Interviewer: The target is a cytidine deaminase from Pseudomonadota: MMEIPIQEMFKLAKQALKNAYVPLCKFPVGACIRTVEGQLFYGCNWENAATPLSQCAETSAISQMLSNGYRKISEVVLVAEKIDVCTPCGACRQRLFEFADDNVKIYACGIDGKINKIFELNELLPAAFRFDLKAAS

The starting nanobody, numbered sequentially along its chain, is: QVQLVESGGGLVQPGGSLRLSCAASRSISSIVFAGWYRQAPGKERESVASHYNNGIILYADSVKGRFTISRDNAKNTVYLQMNSLKPEDTAVYYCTTWRSYEYEYSWGQGTQVTVSS

Designer: Every structure and every effect on binding here is predicted by computation, not measured.

Interviewer: What does Phe33Arg, in the binder's CDR1 loop, do?

Designer: Predicted affinity is about the same, so the starting sequence remains the working design. Phe33 rests against the target's Glu8, and arginine turns that contact into a salt bridge. But the binder shifts: its Asn54 gains a hydrogen bond to target Gln39, while its Tyr37 and Ser47 lose theirs to target Glu8 and Lys11. The gains and losses may cancel.

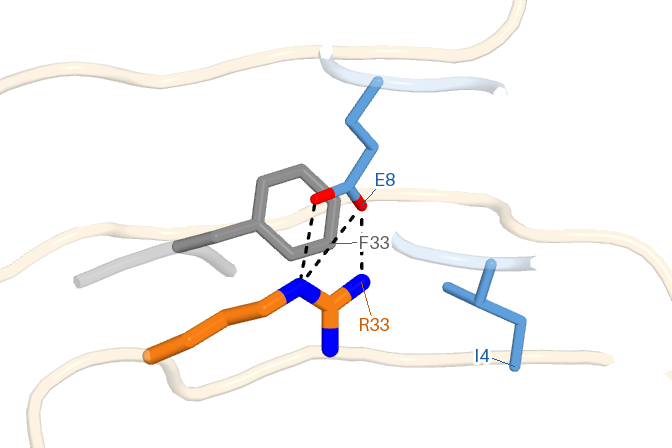
Phe33Arg, with the old side chain in gray, the new one in orange, and target Ile4 and Glu8 in blue. The close-ups each come from a single predicted structure, whose polar contacts are dashed; a bond that most other predictions lack is treated as absent in the text.

Interviewer: How about Asn54Asp in CDR2, with Trp98Gly and Tyr103Gln in CDR3?

Designer: That design is a far poorer predicted binder, with no reliable placement on the target. In the working design, Trp98 lies against target Pro5, Glu8 and Leu40 and hydrogen bonds to the Gly38 backbone. Tyr103 bonds to target Arg34 through its own backbone, and Asn54 only grazes target Tyr42. Losing the large tryptophan ring is a plausible cause, though the mutations aren't separated.

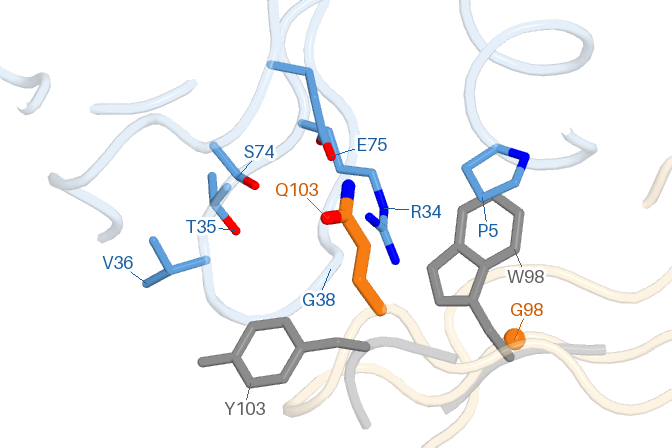
Tyr103Gln and Trp98Gly laid onto the working design's pose, near target Pro5, Arg34 and Gly38.

Interviewer: What happens with Val32Gly in CDR1, plus Thr96Ser and Tyr105Asn in CDR3?

Designer: Predicted affinity is much lower. Val32 normally sits against target Gly38 and Gln39, Tyr105 covers target Ile4 and Pro5, and Thr96 just reaches that same Ile4. Each replacement is smaller and offers less nonpolar surface, which may weaken the packing, but the new complex is too uncertain to show it.

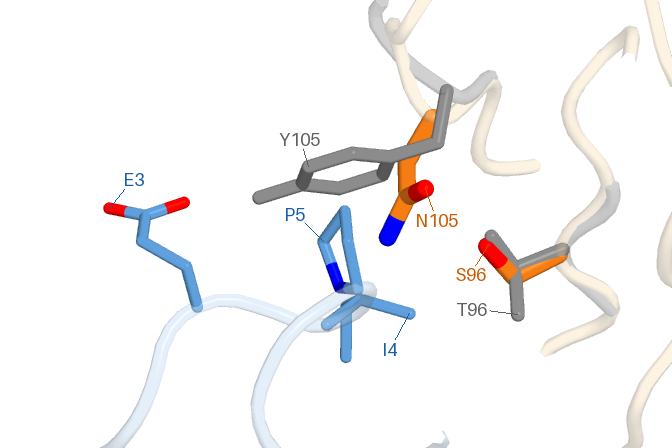
Tyr105Asn and Thr96Ser superimposed on the working design's pose, beside target Glu3, Ile4 and Pro5.

Interviewer: And Val32Thr by itself?

Designer: It makes a poorer predicted binder. Threonine is shaped like valine, with a hydroxyl replacing one methyl. It leaves target Gly38 and Gln39 to touch Glu37 and hydrogen bond to its backbone. The whole binder moves, and its Phe33 comes off target Glu8. The new bond apparently doesn't repay the rearrangement.

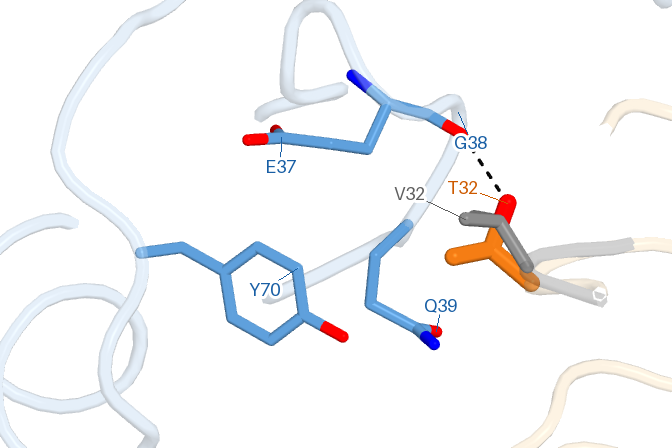
Val32Thr with target Glu37, Gly38 and Gln39, the old binder laid onto the new pose.

Interviewer: Within CDR3, what comes of Arg99Tyr, Tyr101Ile and Tyr105Phe?

Designer: They lower predicted affinity, and the binder's position becomes uncertain. Beforehand, Arg99 brushes target Glu37, while Tyr101 leans on that residue and pairs with it backbone to backbone. Isoleucine, branched close to the backbone, might disturb that pairing. Phenylalanine keeps the ring that meets target Ile4 and Pro5 but drops the hydroxyl. I can't tell which change matters most.

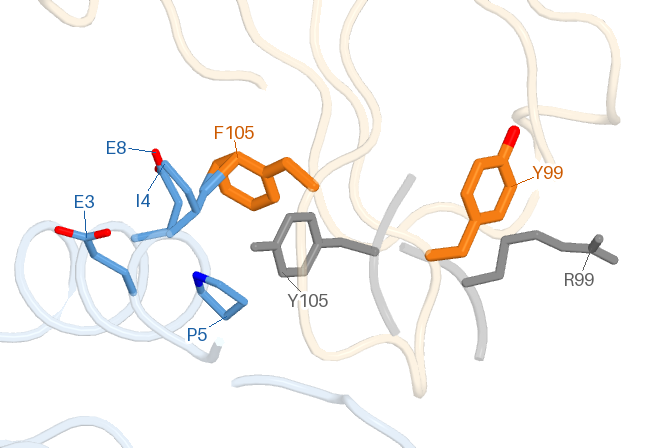
Tyr105Phe and Arg99Tyr, with target Glu3, Ile4, Pro5 and Glu8.

Interviewer: Suppose CDR2 takes Tyr52Asn and Leu58His, and CDR3 takes Arg99Lys.

Designer: Then predicted affinity is far lower, and no dependable pose emerges. Tyr52 has two jobs in the working design, hydrogen bonding to target Glu8 and covering Leu12 and Leu40. Asparagine is probably too short and polar to do both. Histidine also adds polarity where Leu58 meets target Lys11 and Gln15, so the blame may be shared. Lysine at least preserves the charge at binder position 99.

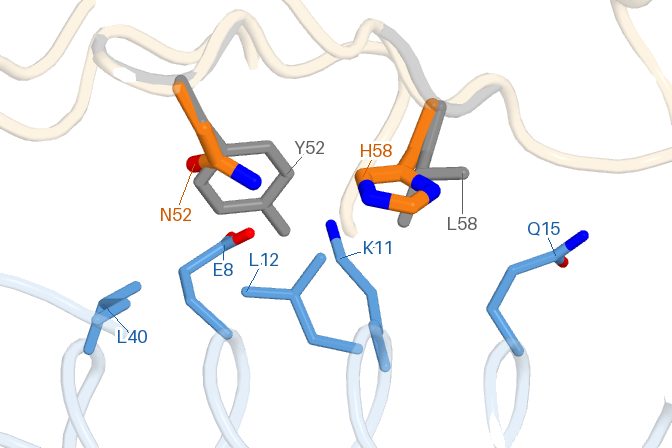
Tyr52Asn and Leu58His placed on the working design's pose, among target Glu8, Lys11, Leu12, Gln15 and Leu40.

Interviewer: How does Leu58Ile fare alone?

Designer: The design is a poorer predicted binder. Isoleucine still touches target Lys11 but loses Gln15. Farther away, binder Val32 parts from target Gly38, and binder Asn53 loses its hydrogen bond to target Gln39. Even moving a branch point seems able to change how the loops sit.

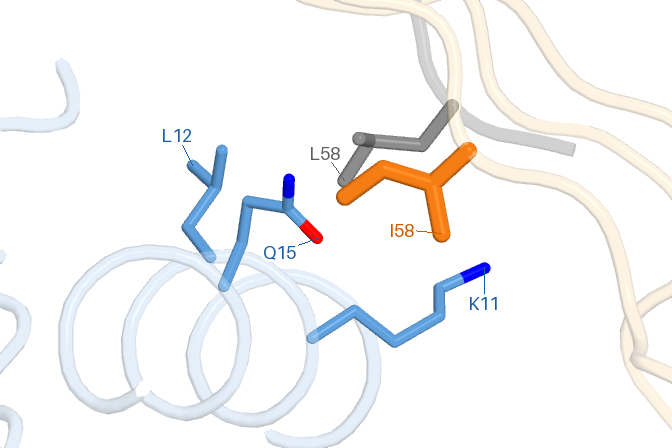
Leu58Ile beside target Lys11, Leu12 and Gln15.

Interviewer: What if Leu58Ile comes with Phe33Gly and Tyr101His?

Designer: Predicted affinity is essentially unchanged, and the starting sequence is still the working design. The binder settles differently, with Gly33 making no lasting contact and Ile58 now against target Glu8 and Leu12. His101 moves the backbone pairing from target Glu37 to Val36 and adds a hydrogen bond to target Ser74. The same isoleucine thus finds different partners depending on the mutations around it.

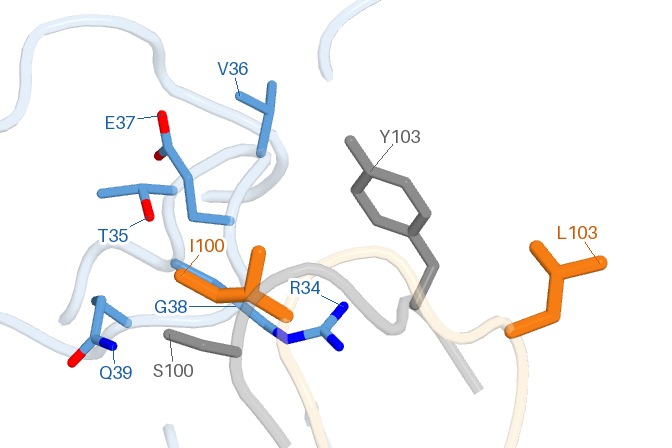
Tyr103Leu and Ser100Ile, from a separate design, laid onto the working design's pose near target Arg34, Glu37 and Gln39.

Interviewer: And the design that precedes that one, with Tyr52Leu, Ser100Ile and Tyr103Leu?

Designer: Its predicted affinity is much lower than the working design's, and its placement is unresolved. It removes the hydroxyls through which binder Tyr52 bonds to target Glu8 and binder Ser100 to target Gln39. Nonpolar replacements cannot supply those bonds, which may explain the loss. Tyr103 reaches target Arg34 through its backbone, so that mutation is harder to judge.

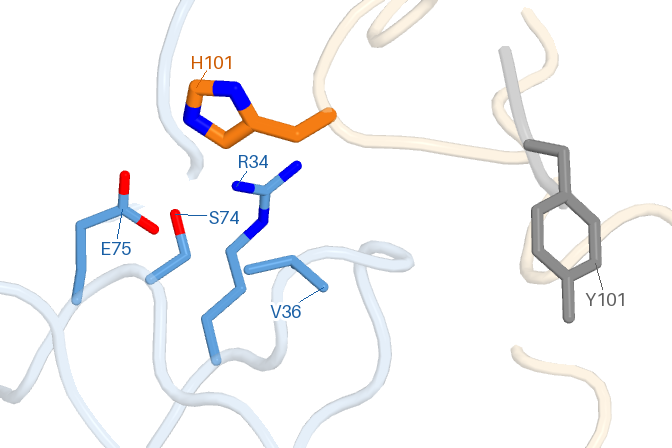
Tyr101His, from the design with Phe33Gly and Leu58Ile, near target Val36 and Ser74, the old binder laid onto the new pose.

Interviewer: What about Phe33Arg together with Trp98Tyr and Tyr103Arg?

Designer: This is a better predicted binder, and it becomes the working design. Arg33 forms a salt bridge with target Glu8. Tyr98 trades tryptophan's broad contacts for a hydrogen bond to target Arg34, while Arg103 lies against target Val36 instead of bonding to Arg34. As the pose shifts, binder Asn54 engages target Gln39 and binder Ile56 reaches target Leu40, though the framework loses hydrogen bonds. Phe33Arg alone is neutral, so the gain seems to need at least one of the CDR3 mutations.

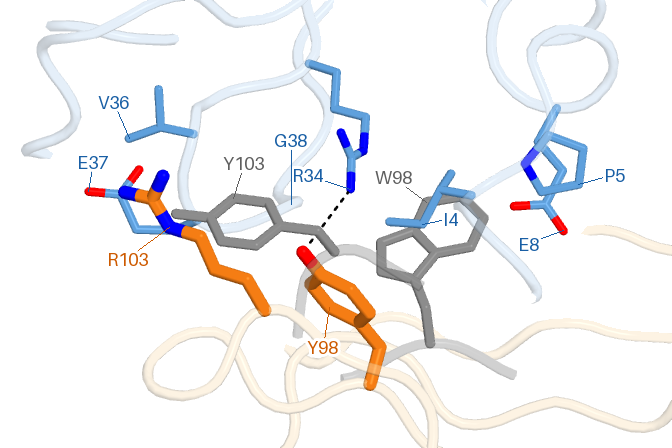
Trp98Tyr and Tyr103Arg, with target Ile4, Pro5, Glu8, Arg34 and Val36.

Interviewer: On that background, what does Tyr52Leu do?

Designer: Predicted affinity falls sharply, and the binder has no trustworthy position. Here Tyr52 hydrogen bonds to target Glu8 and rests on Leu40. Leucine is nonpolar, but has neither the reach nor the hydroxyl. Because this mutation stands alone, it is direct evidence that the prediction depends on this tyrosine.

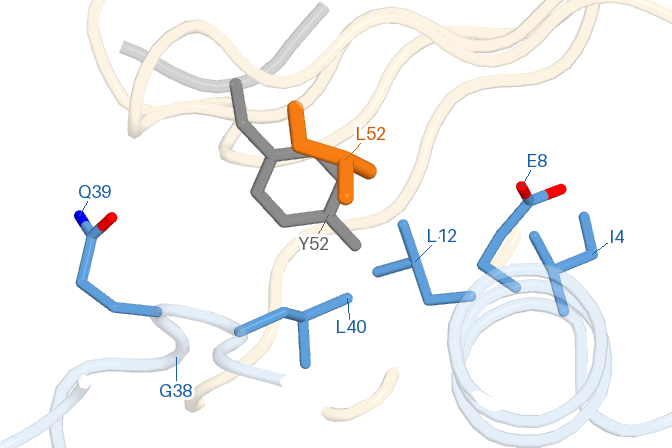
Tyr52Leu among target Glu8, Leu12, Gln39 and Leu40.

Interviewer: And Leu58Lys, in the same loop?

Designer: It gives a much poorer predicted binder, without a clear pose. Leu58 now sits against target Glu8 and Leu12. Lysine could in principle pair with the glutamate, but it would also bring charge beside the nonpolar Leu12 and near the target's positive Lys11. That mismatch is my inference.

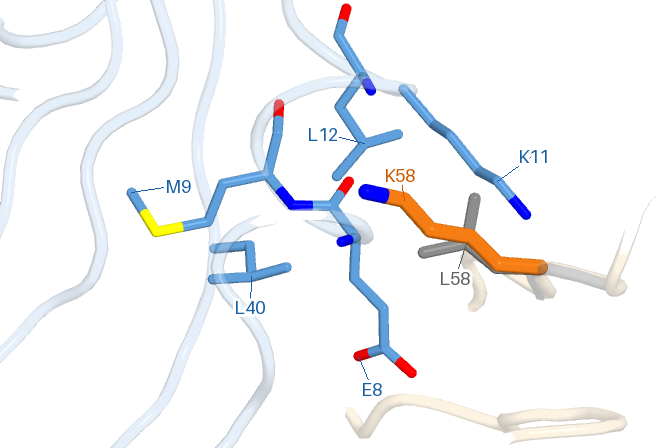
Leu58Lys overlaid on the working design's pose, near target Glu8, Lys11 and Leu12.

Interviewer: Where do Tyr98Ser, Arg99Tyr and Glu102Arg, all in CDR3, lead?

Designer: To lower predicted affinity. Ser98 loses tyrosine's hydrogen bond to target Arg34 and finds no stable partner. Tyr99 only skims target Glu37, and binder position 102 has no consistent contact before or after. Binder Tyr52 picks up a bond to Arg34, and Tyr101 reaches target Ser74, but these may not make up for the small side chain at 98.

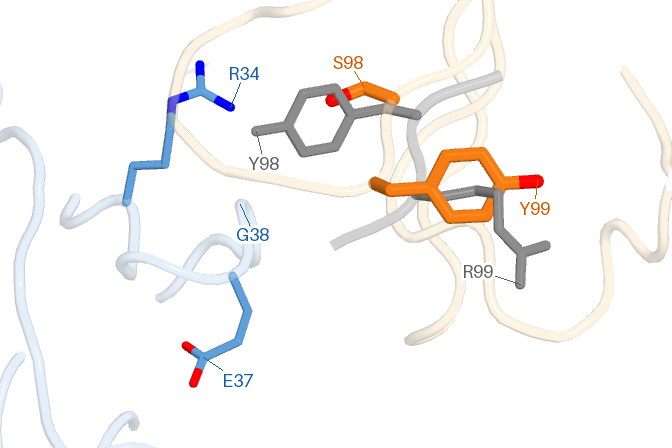
Tyr98Ser and Arg99Tyr, with target Arg34, Glu37 and Gly38.

Interviewer: How does the design with Tyr52Leu, Ser100His and Tyr105Ile compare?

Designer: Its predicted affinity is far lower, and its contacts can't be read with confidence. In the working design, Ser100 touches target Glu37, while Tyr105 lies on target Met2 and bonds to the Glu3 backbone. Tyr52Leu causes a large loss on its own, so this says little about the other two mutations, except that they don't rescue it.

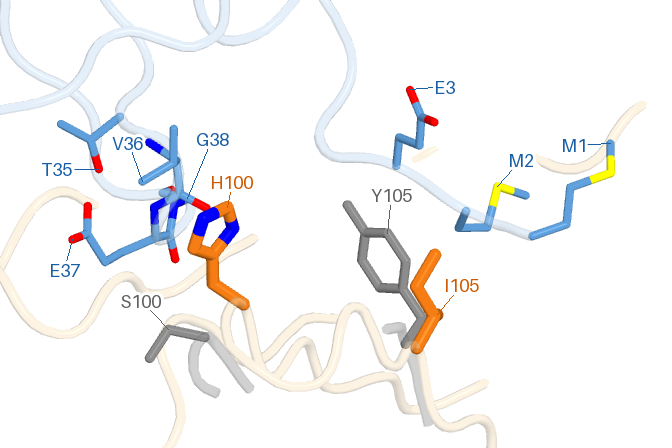
Ser100His and Tyr105Ile set on the working design's pose, with target Met2, Glu3 and Glu37.

Interviewer: What about Ser50Ala and Tyr52Lys in CDR2, with Arg103Gly in CDR3?

Designer: That is a far poorer predicted binder too, with no settled arrangement. Ser50 and Tyr52 both offer hydrogen bonds to target Glu8, and both hydroxyls disappear. Glycine also removes the side chain that meets target Val36. In this combination, a positive lysine doesn't appear to substitute for well-placed hydrogen bond donors.

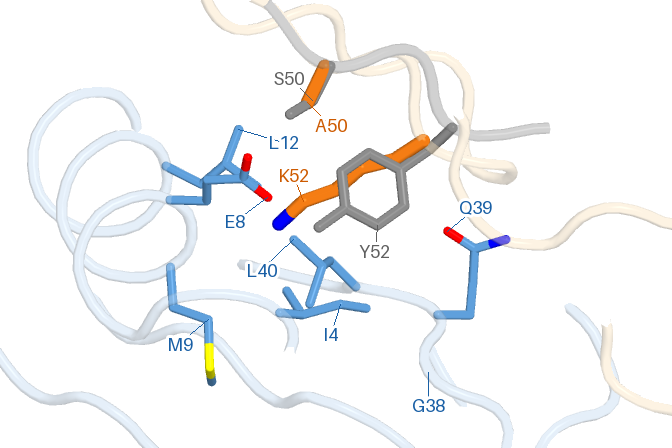
Tyr52Lys and Ser50Ala laid onto the working design's pose, near target Glu8, Leu12 and Leu40.

Interviewer: What does Tyr98Leu do in CDR3?

Designer: Predicted affinity is much higher, and this becomes the working design. Leucine gives up the hydrogen bond to target Arg34 and nestles against target Ile4. Binder Ser47 gains a bond to target Glu8, and binder Tyr101 one to target Glu37, while Ser100 and Tyr105 release target Glu37 and Met2, respectively. A nonpolar side chain that fits Ile4 seems worth more here than the polar bond, and glycine or serine would offer little such surface.

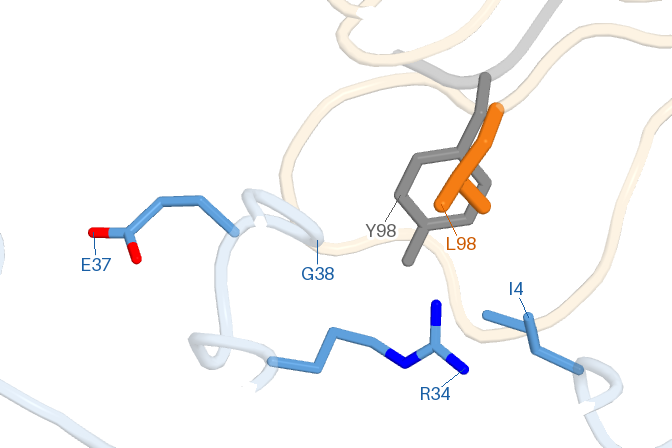
Tyr98Leu with target Ile4, Arg34, Glu37 and Gly38.

Interviewer: And Arg33His with Arg99Tyr and Tyr101Met?

Designer: Together they lower predicted affinity greatly. His33 scarcely reaches target Glu8, so the salt bridge is gone. Met101 loses tyrosine's packing on target Val36 and Glu37, along with its hydrogen bonds to Glu37, and Tyr99 holds no contact. Binder Leu98 and Tyr105 also lift off target Ile4, so the damage seems to spread beyond the mutated sites.

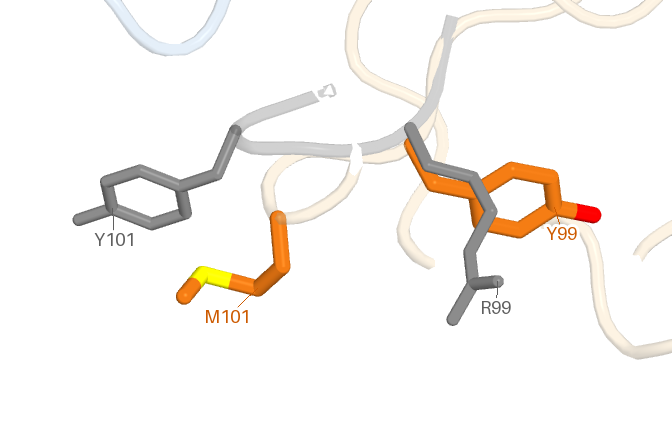
Tyr101Met and Arg99Tyr, with the old binder laid onto the new pose and no target residue close enough to draw.

Interviewer: Which design is best overall?

Designer: The one carrying Phe33Arg, Trp98Leu and Tyr103Arg relative to the start. It is a far better predicted binder than the starting nanobody, with a confidently modelled interface: QVQLVESGGGLVQPGGSLRLSCAASRSISSIVRAGWYRQAPGKERESVASHYNNGIILYADSVKGRFTISRDNAKNTVYLQMNSLKPEDTAVYYCTTLRSYEREYSWGQGTQVTVSS

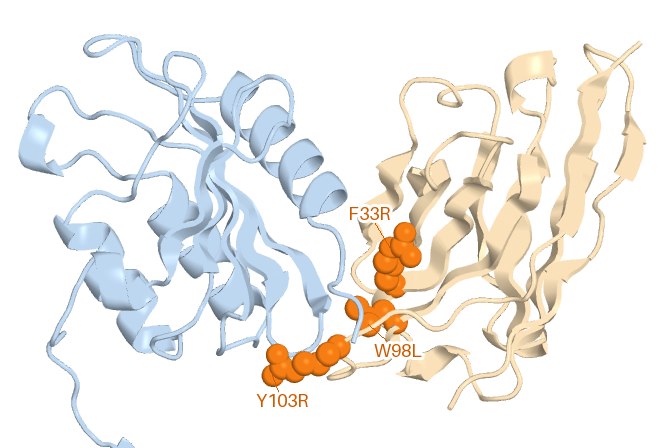
The whole final complex, with the target pale blue, the binder pale orange, and side chains that differ from the start as orange spheres.

Interviewer: So what does this target want from a binder?

Designer: The predictions favor surrounding target Glu8 with hydrogen bond donors: binder Arg33, Ser47, Ser50 and Tyr52. That tyrosine also covers target Leu40, and every design replacing it fares far worse. They also favor nonpolar packing, with binder Leu98 and Tyr105 on target Ile4, and binder Ile56 and Leu58 on target Leu12.

Along target Val36 to Gln39, the favored arrangement has binder Tyr101 pairing with Glu37, binder Asn53 and Asn54 bonding to Gln39, and binder Val32 against Gly38 and Gln39. The framework adds a salt bridge from Asp61 to target Lys11, though no mutation tests it.

Single mutations argue against leucine at binder position 52, lysine or isoleucine at 58, and threonine at 32. Very small residues at 98, and isoleucine or methionine at 101, also look unfavorable, but that evidence comes only from combined mutations.